Side-chain replacements in a nanobody designed against RecR

The target is the bacterial recombination protein RecR.

Target sequence: MYEGAVQNLIDELGRLPGVGPKSAQRIAFHLLAAETADVHRLVNALVAVKERVRFCAVCGNIAEETQCRICRDPRRDDTVICVVEEPKDVVAIERTREFRGRYHVLGGAISPIEGVGPDDLRVKELMARLSEGRVTEVILATDPNLEGEATATYLARLLKPMGLKVTRLASGLPVGGDLEYADEVTLGRAFEGRRALDF

Starting nanobody, numbered sequentially along the chain and not by an antibody scheme: QVQLQESGGGLVQAGGSLRLSCAASGFAVGNYLMGWYRQAPGKEREFVAWILWDGRIKYADSVKGRFTISRDNAKNTVYLQMNSLKPEDTAVYYCARKRRIYGIDTWYWGQGTQVTVSS

All structures and changes in binding described here are predictions of a computational model, not experimental observations.

The first mutant changes Arg99 to Asn in the nanobody's CDR3 loop. When this replacement is modeled, the complex with RecR is strongly destabilized relative to the starting design. Arg99 lies against target Asp120 and donates a hydrogen bond to its backbone, whereas the mutant cannot be placed on the target with confidence. Asparagine can also donate hydrogen bonds, but it is probably too short to reach the same partner, and it brings no positive charge to this acidic spot. The starting design remains the best design so far.

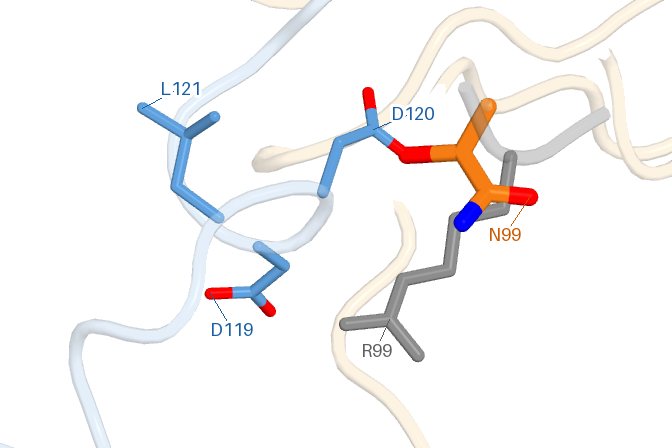
Nanobody Arg99 to Asn, with the old side chain in gray, the new one in orange and target Asp119, Asp120 and Leu121 in blue. Dashes in these pictures mark polar contacts in a single prediction; the discussion ignores those that don't recur across predictions.

The Ile101 to Tyr mutant, also in CDR3, is built from the starting design and is predicted to be the weaker binder of the two. Ile101 rests against target Gly107, Leu121 and Arg122. Tyrosine keeps only the contact with Arg122, and a new contact between nanobody Tyr102 and target Val105 does not make up the difference. A long, flat ring with a polar tip seems to suit the space between Gly107 and Leu121 less well than an aliphatic side chain. Ile101 is retained.

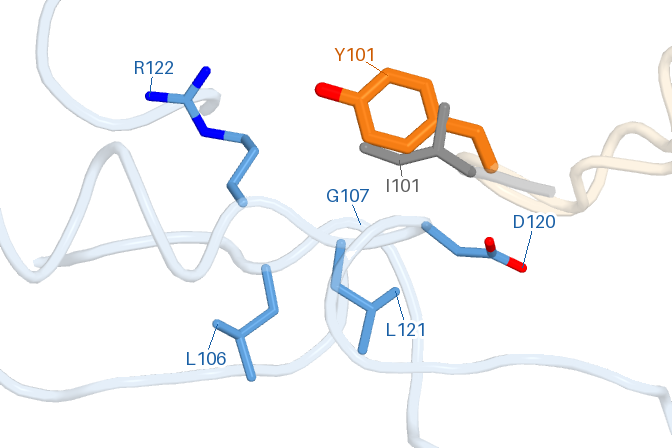
Nanobody Ile101 to Tyr, with target Leu106, Gly107, Asp120, Leu121 and Arg122.

Changing Gly103 to Lys in CDR3 probably impairs binding severely. Gly103 only grazes target Gly107, yet the lysine mutant yields no reliable bound structure. So slight a contact does not explain a loss of this size. The loop may need a backbone conformation that glycine adopts easily, or there may be no room for a long side chain. The glycine stays.

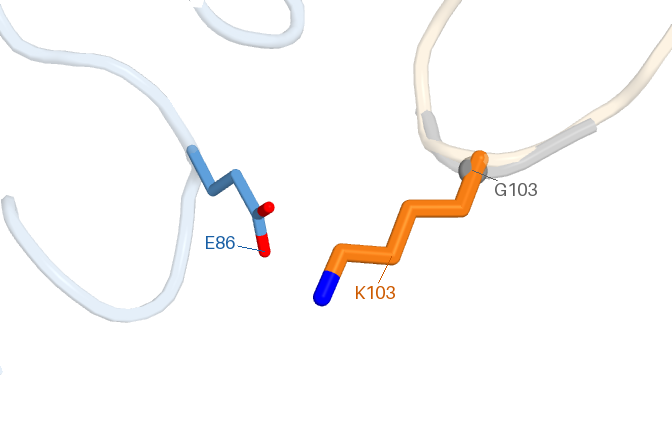
Nanobody Gly103 to Lys, with target Glu86.

The next mutant combines Trp53 to Val in CDR2 with Tyr102 to Leu in CDR3. When the pair is modeled, the complex is greatly destabilized. In the best design so far, Trp53 covers target Ile110, Val116, Gly117 and Pro118. Nanobody Tyr102 lies against target Phe55, Pro87 and Gly107, hydrogen bonds to the backbone of Gly60, and pairs its own backbone with that of Gly107. With both rings removed, no dependable binding mode emerges. The smaller aliphatic side chains presumably cover less of these surfaces, and leucine has no hydroxyl for Gly60, but the loss cannot be assigned to either replacement alone. Neither is kept.

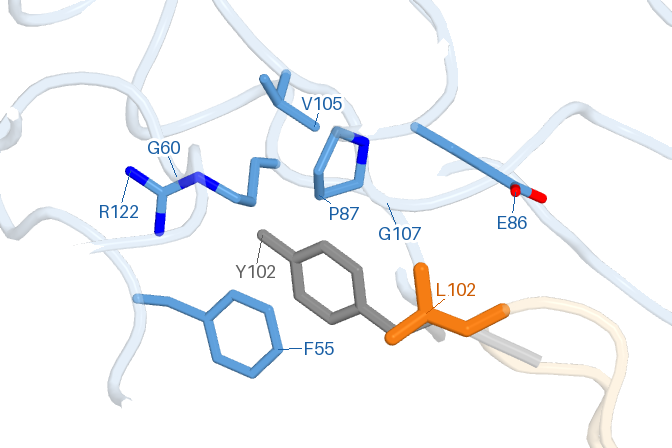
Nanobody Tyr102 to Leu, with target residues including Phe55, Gly60, Pro87 and Gly107.

Built from the starting design, the CDR3 mutant Arg100 to Val is expected to be much the weaker binder. Arg100 forms a salt bridge with target Glu114 and lies along Val116, while its backbone hydrogen bonds to target Asp120. The mutant's position on RecR is uncertain, so its contacts cannot be read. Valine is short and uncharged and cannot form the salt bridge, which is a likely cause of the loss. Arg100 is retained.

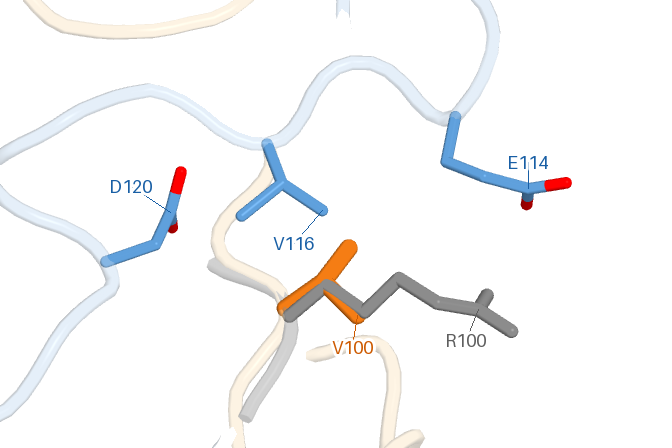
Nanobody Arg100 to Val, with target Glu114, Val116 and Asp120.

Changing Arg56 to Lys in CDR2 probably makes no appreciable difference to binding. Arginine sits against target Pro112, and lysine only brushes it. The replacement preserves a long, positively charged side chain, and the diminished contact appears to contribute little. With nothing gained, the starting sequence is still the best design so far.

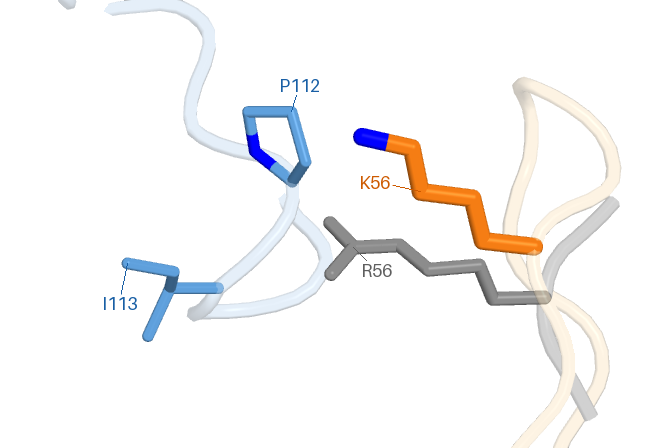
Nanobody Arg56 to Lys, with target Pro112 and Ile113.

When Lys98 to Arg is modeled in CDR3, the complex is stabilized. Lys98 hydrogen bonds to the backbone of target Glu114. Arginine keeps that bond and also reaches the backbone of Gly115 in the same target loop. Both side chains are positively charged, so the gain probably comes from geometry: the broad, planar guanidinium group can serve neighboring carbonyl oxygens more readily than the amino group of lysine. Arg98 is carried forward, and this mutant becomes the best design so far.

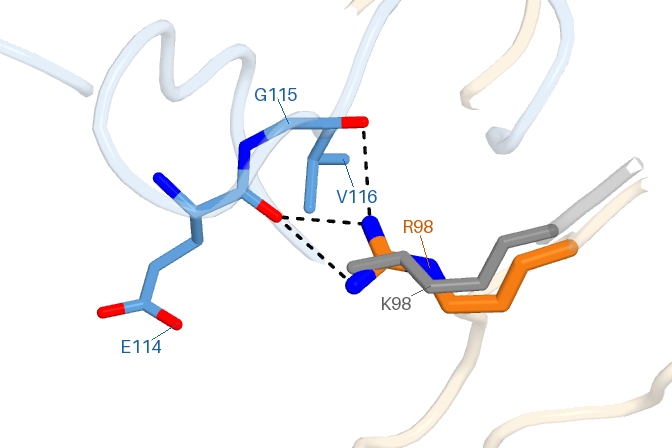
Nanobody Lys98 to Arg, with target Glu114, Gly115 and Val116.

The Ile101 to Leu mutant is built on the Arg98 design and is predicted to be the stronger binder. Isoleucine contacts target Gly107, Leu121 and Arg122, while leucine contacts only Gly107 and Leu121, so the contacts alone do not explain the improvement. The two side chains have the same size and differ in where they branch. Moving the branch away from the backbone may let the residue settle against the target with less strain. Leu101 joins Arg98 in the best design so far.

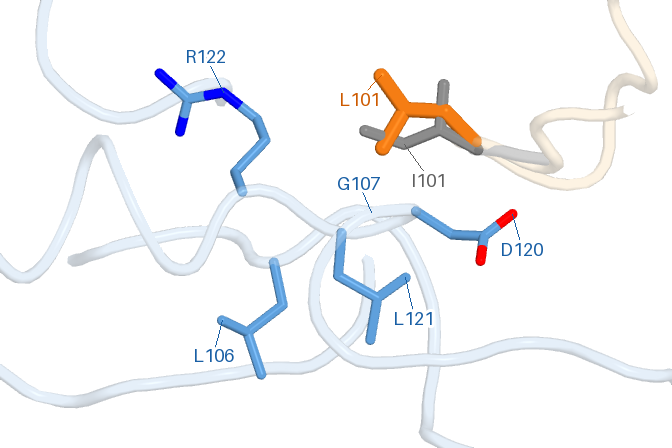
Nanobody Ile101 to Leu, with target Leu106, Gly107, Asp120, Leu121 and Arg122.

At the same position, Leu101 to Pro probably weakens binding by a large margin. Where leucine rests on target Gly107 and Leu121, proline leaves the nanobody without a credible bound arrangement. Proline reaches less far, restricts the backbone and lacks an amide hydrogen. It may therefore both give up the nonpolar contact and distort a stretch of CDR3 in which the flanking Arg100 and Tyr102 bond to RecR through their main chains. Leu101 stays.

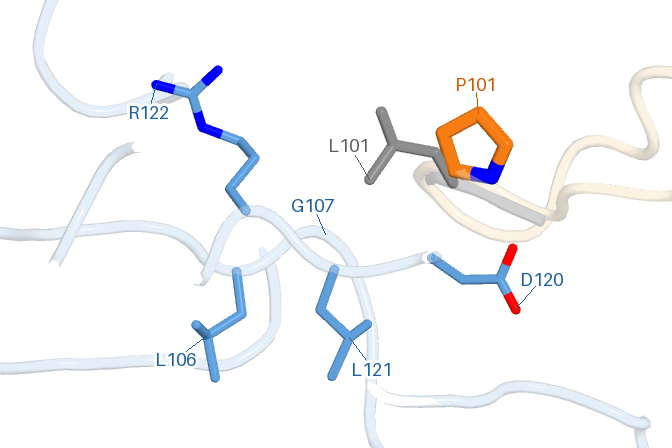
Nanobody Leu101 to Pro, with target Leu106, Gly107, Asp120, Leu121 and Arg122.

When Arg98 to Tyr is modeled, the complex is far less stable than that of the best design so far. The hydrogen bonds from arginine to the backbone of target Glu114 and Gly115 disappear, and tyrosine makes only glancing contact with those residues, Val116 and Asp120. The disturbance also spreads: nanobody Trp53 loses its contact with target Gly115 and a hydrogen bond to the Val116 backbone, and nanobody Leu101 parts from target Leu121. This suggests that a flexible, positively charged donor at position 98 helps seat the target loop against neighboring nanobody residues, which a rigid, neutral ring does not. Arg98 is retained.

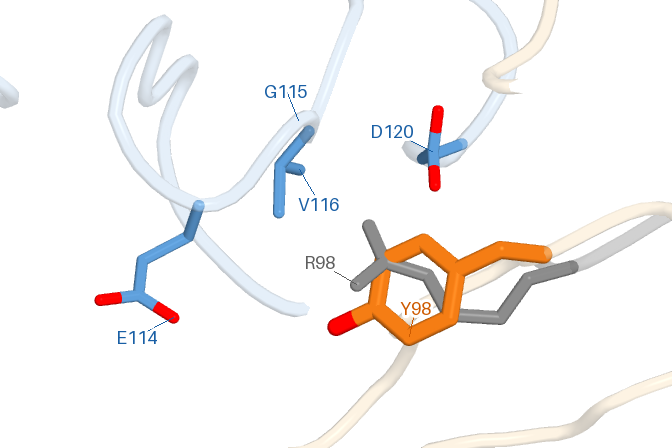
Nanobody Arg98 to Tyr, with target Glu114, Gly115, Val116 and Asp120.

A mutant carrying Leu52 to Trp in CDR2 and Leu101 to Val in CDR3 is built from the best design so far. It is computed to be a far weaker binder. Tryptophan touches target Gly115 as Leu52 does, but the adjacent nanobody Trp53 loses its own contact with that glycine. Val101 still meets target Gly107 but no longer reaches Leu121. A new hydrogen bond from nanobody Arg100 to the backbone of target Glu114 does not compensate. Crowding at position 52, a side chain too short at 101, or both could be responsible, and both replacements are dropped.

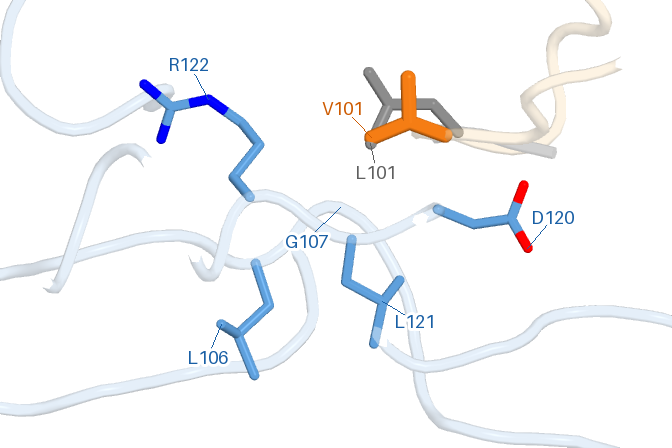
Nanobody Leu101 to Val, with target Leu106, Gly107, Asp120, Leu121 and Arg122.

Together, Arg98 to Gly and Tyr102 to Phe in CDR3 probably impair binding greatly. In the best design so far, Arg98 bonds to the backbone of target Glu114 and Gly115, while Tyr102 bonds to the backbones of target Gly60 and Gly107 and lies against Phe55, Pro87, Gly107 and Arg122. The mutant gives no trustworthy complex. Glycine removes the arginine side chain entirely, and phenylalanine keeps the ring but lacks the hydroxyl. Each thus deletes a donor to the target backbone, although their separate costs are unknown. Neither is carried forward.

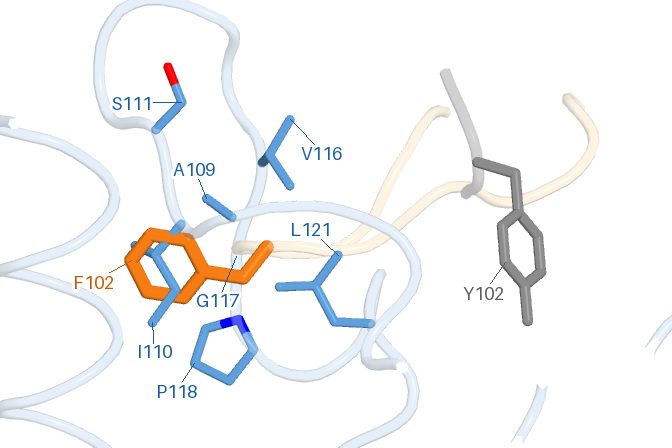
Nanobody Tyr102 to Phe, with the mutant superimposed on the earlier design's pose and target residues including Ile110, Val116, Pro118 and Leu121.

When Asn31 to Ser in CDR1 and Asp54 to Ser in CDR2 are modeled together, the complex is stabilized. Ser31 touches and hydrogen bonds to target Asp119, just as asparagine does. Asp54 has only marginal contact with target Pro112, and Ser54 has no consistent contact with RecR. The gains appear in the adjacent nanobody residues: Tyr32 adds a hydrogen bond to the backbone of target Asp119, and Trp53 now lies against target Pro112. The smaller side chains may let both loops sit closer, and removing a negative charge may help on a surface bearing Glu114, Asp119 and Asp120. Neither replacement can be credited alone, and both enter the best design so far.

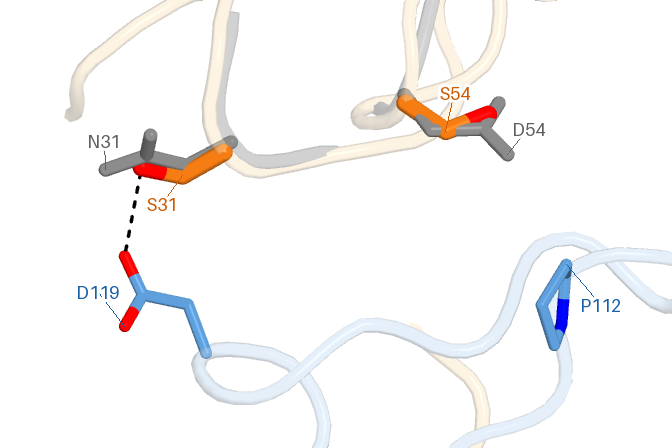
Nanobody Asn31 to Ser and Asp54 to Ser, with target Pro112 and Asp119.

The Tyr102 to Asp mutant is built from this design and is predicted to be the weaker binder. Aspartate keeps the contact with target Phe55 and the main-chain hydrogen bond with Gly107, and it forms a salt bridge with Arg122. It gives up the ring's packing against target Pro87 and Gly107 and the bond to Gly60, and nanobody Tyr32 loses its bond to the target Asp119 backbone. The new charge pair appears to repay only part of what the tyrosine provides, so Tyr102 stays.

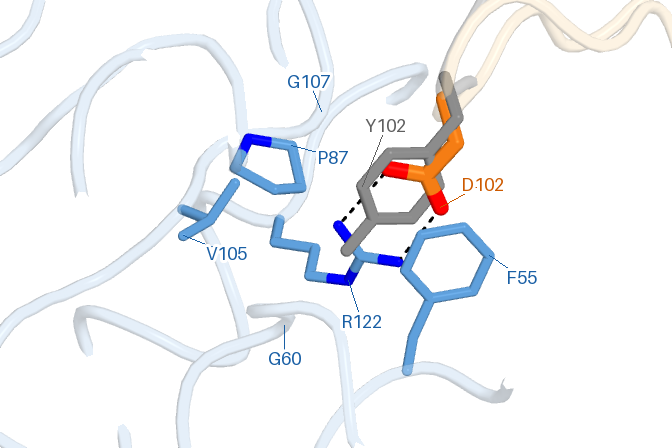
Nanobody Tyr102 to Asp, with target Phe55, Gly60, Pro87, Val105, Gly107 and Arg122.

Changing Tyr102 to Ile probably causes a large loss of binding. Tyrosine spans target Phe55, Pro87, Gly107 and Arg122 and reaches the Gly60 backbone, whereas the isoleucine mutant finds no well-defined position on RecR. Hydrophobicity alone seems insufficient here. Isoleucine offers neither the flat ring and hydroxyl of tyrosine nor the compensating salt bridge of aspartate, which may be why it fares so poorly. The replacement is not kept.

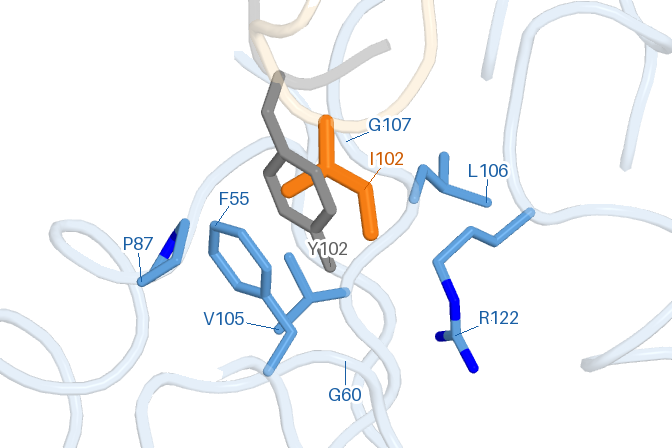
Nanobody Tyr102 to Ile, with the mutant superimposed on the earlier design's pose and target residues including Phe55, Gly60, Pro87, Gly107 and Arg122.

The best design overall carries Asn31 to Ser, Asp54 to Ser, Lys98 to Arg and Ile101 to Leu. It is predicted to bind far better than the starting nanobody, and its interface is modeled with confidence.

Final sequence: QVQLQESGGGLVQAGGSLRLSCAASGFAVGSYLMGWYRQAPGKEREFVAWILWSGRIKYADSVKGRFTISRDNAKNTVYLQMNSLKPEDTAVYYCARRRRLYGIDTWYWGQGTQVTVSS

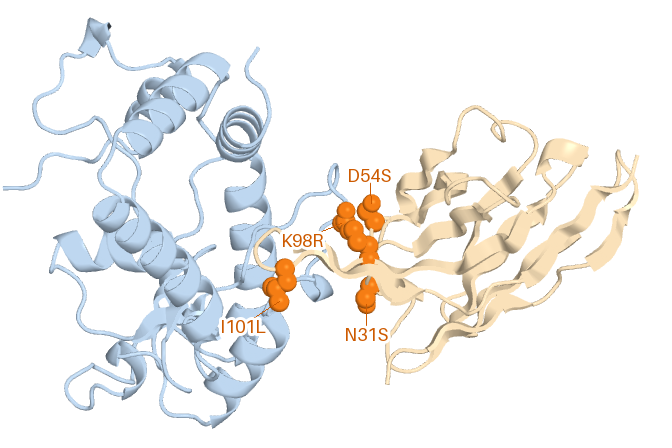
The final complex, with RecR in pale blue, the nanobody in pale orange and the side chains that differ from the start as orange spheres.

Against this site on RecR, the predictions favor an interface carried by nanobody residues 98 to 102 of CDR3. They favor arginine at 98 for the backbone of target Glu114 and Gly115, at 99 for target Asp120, and at 100 for a salt bridge with target Glu114. Leucine is the best of the residues tried at 101, where it meets target Gly107 and Leu121. Tyrosine is the best at 102, with its ring on target Phe55 and Pro87 and its hydroxyl at the Gly60 backbone. Outside CDR3, the favored design lays Trp53 across the target stretch from Ile110 to Pro118, sets Leu52 against target Gly115, and engages target Asp119 through Ser31 and Tyr32. Serines at nanobody positions 31 and 54 are favored as a pair, and position 56 accepts arginine or lysine.

The predictions argue against trading the CDR3 arginines for short or aromatic neutral residues, and against tyrosine or proline at 101, aspartate or isoleucine at 102, and lysine in place of Gly103. Tryptophan at 52, valine at 53 or 101, glycine at 98, and leucine or phenylalanine at 102 are also suspect, although each appears only in a double mutant. Overall, the model favors keeping the positive charges and aromatic rings in place and refining the fit with modest changes in side-chain shape and hydrogen-bonding reach.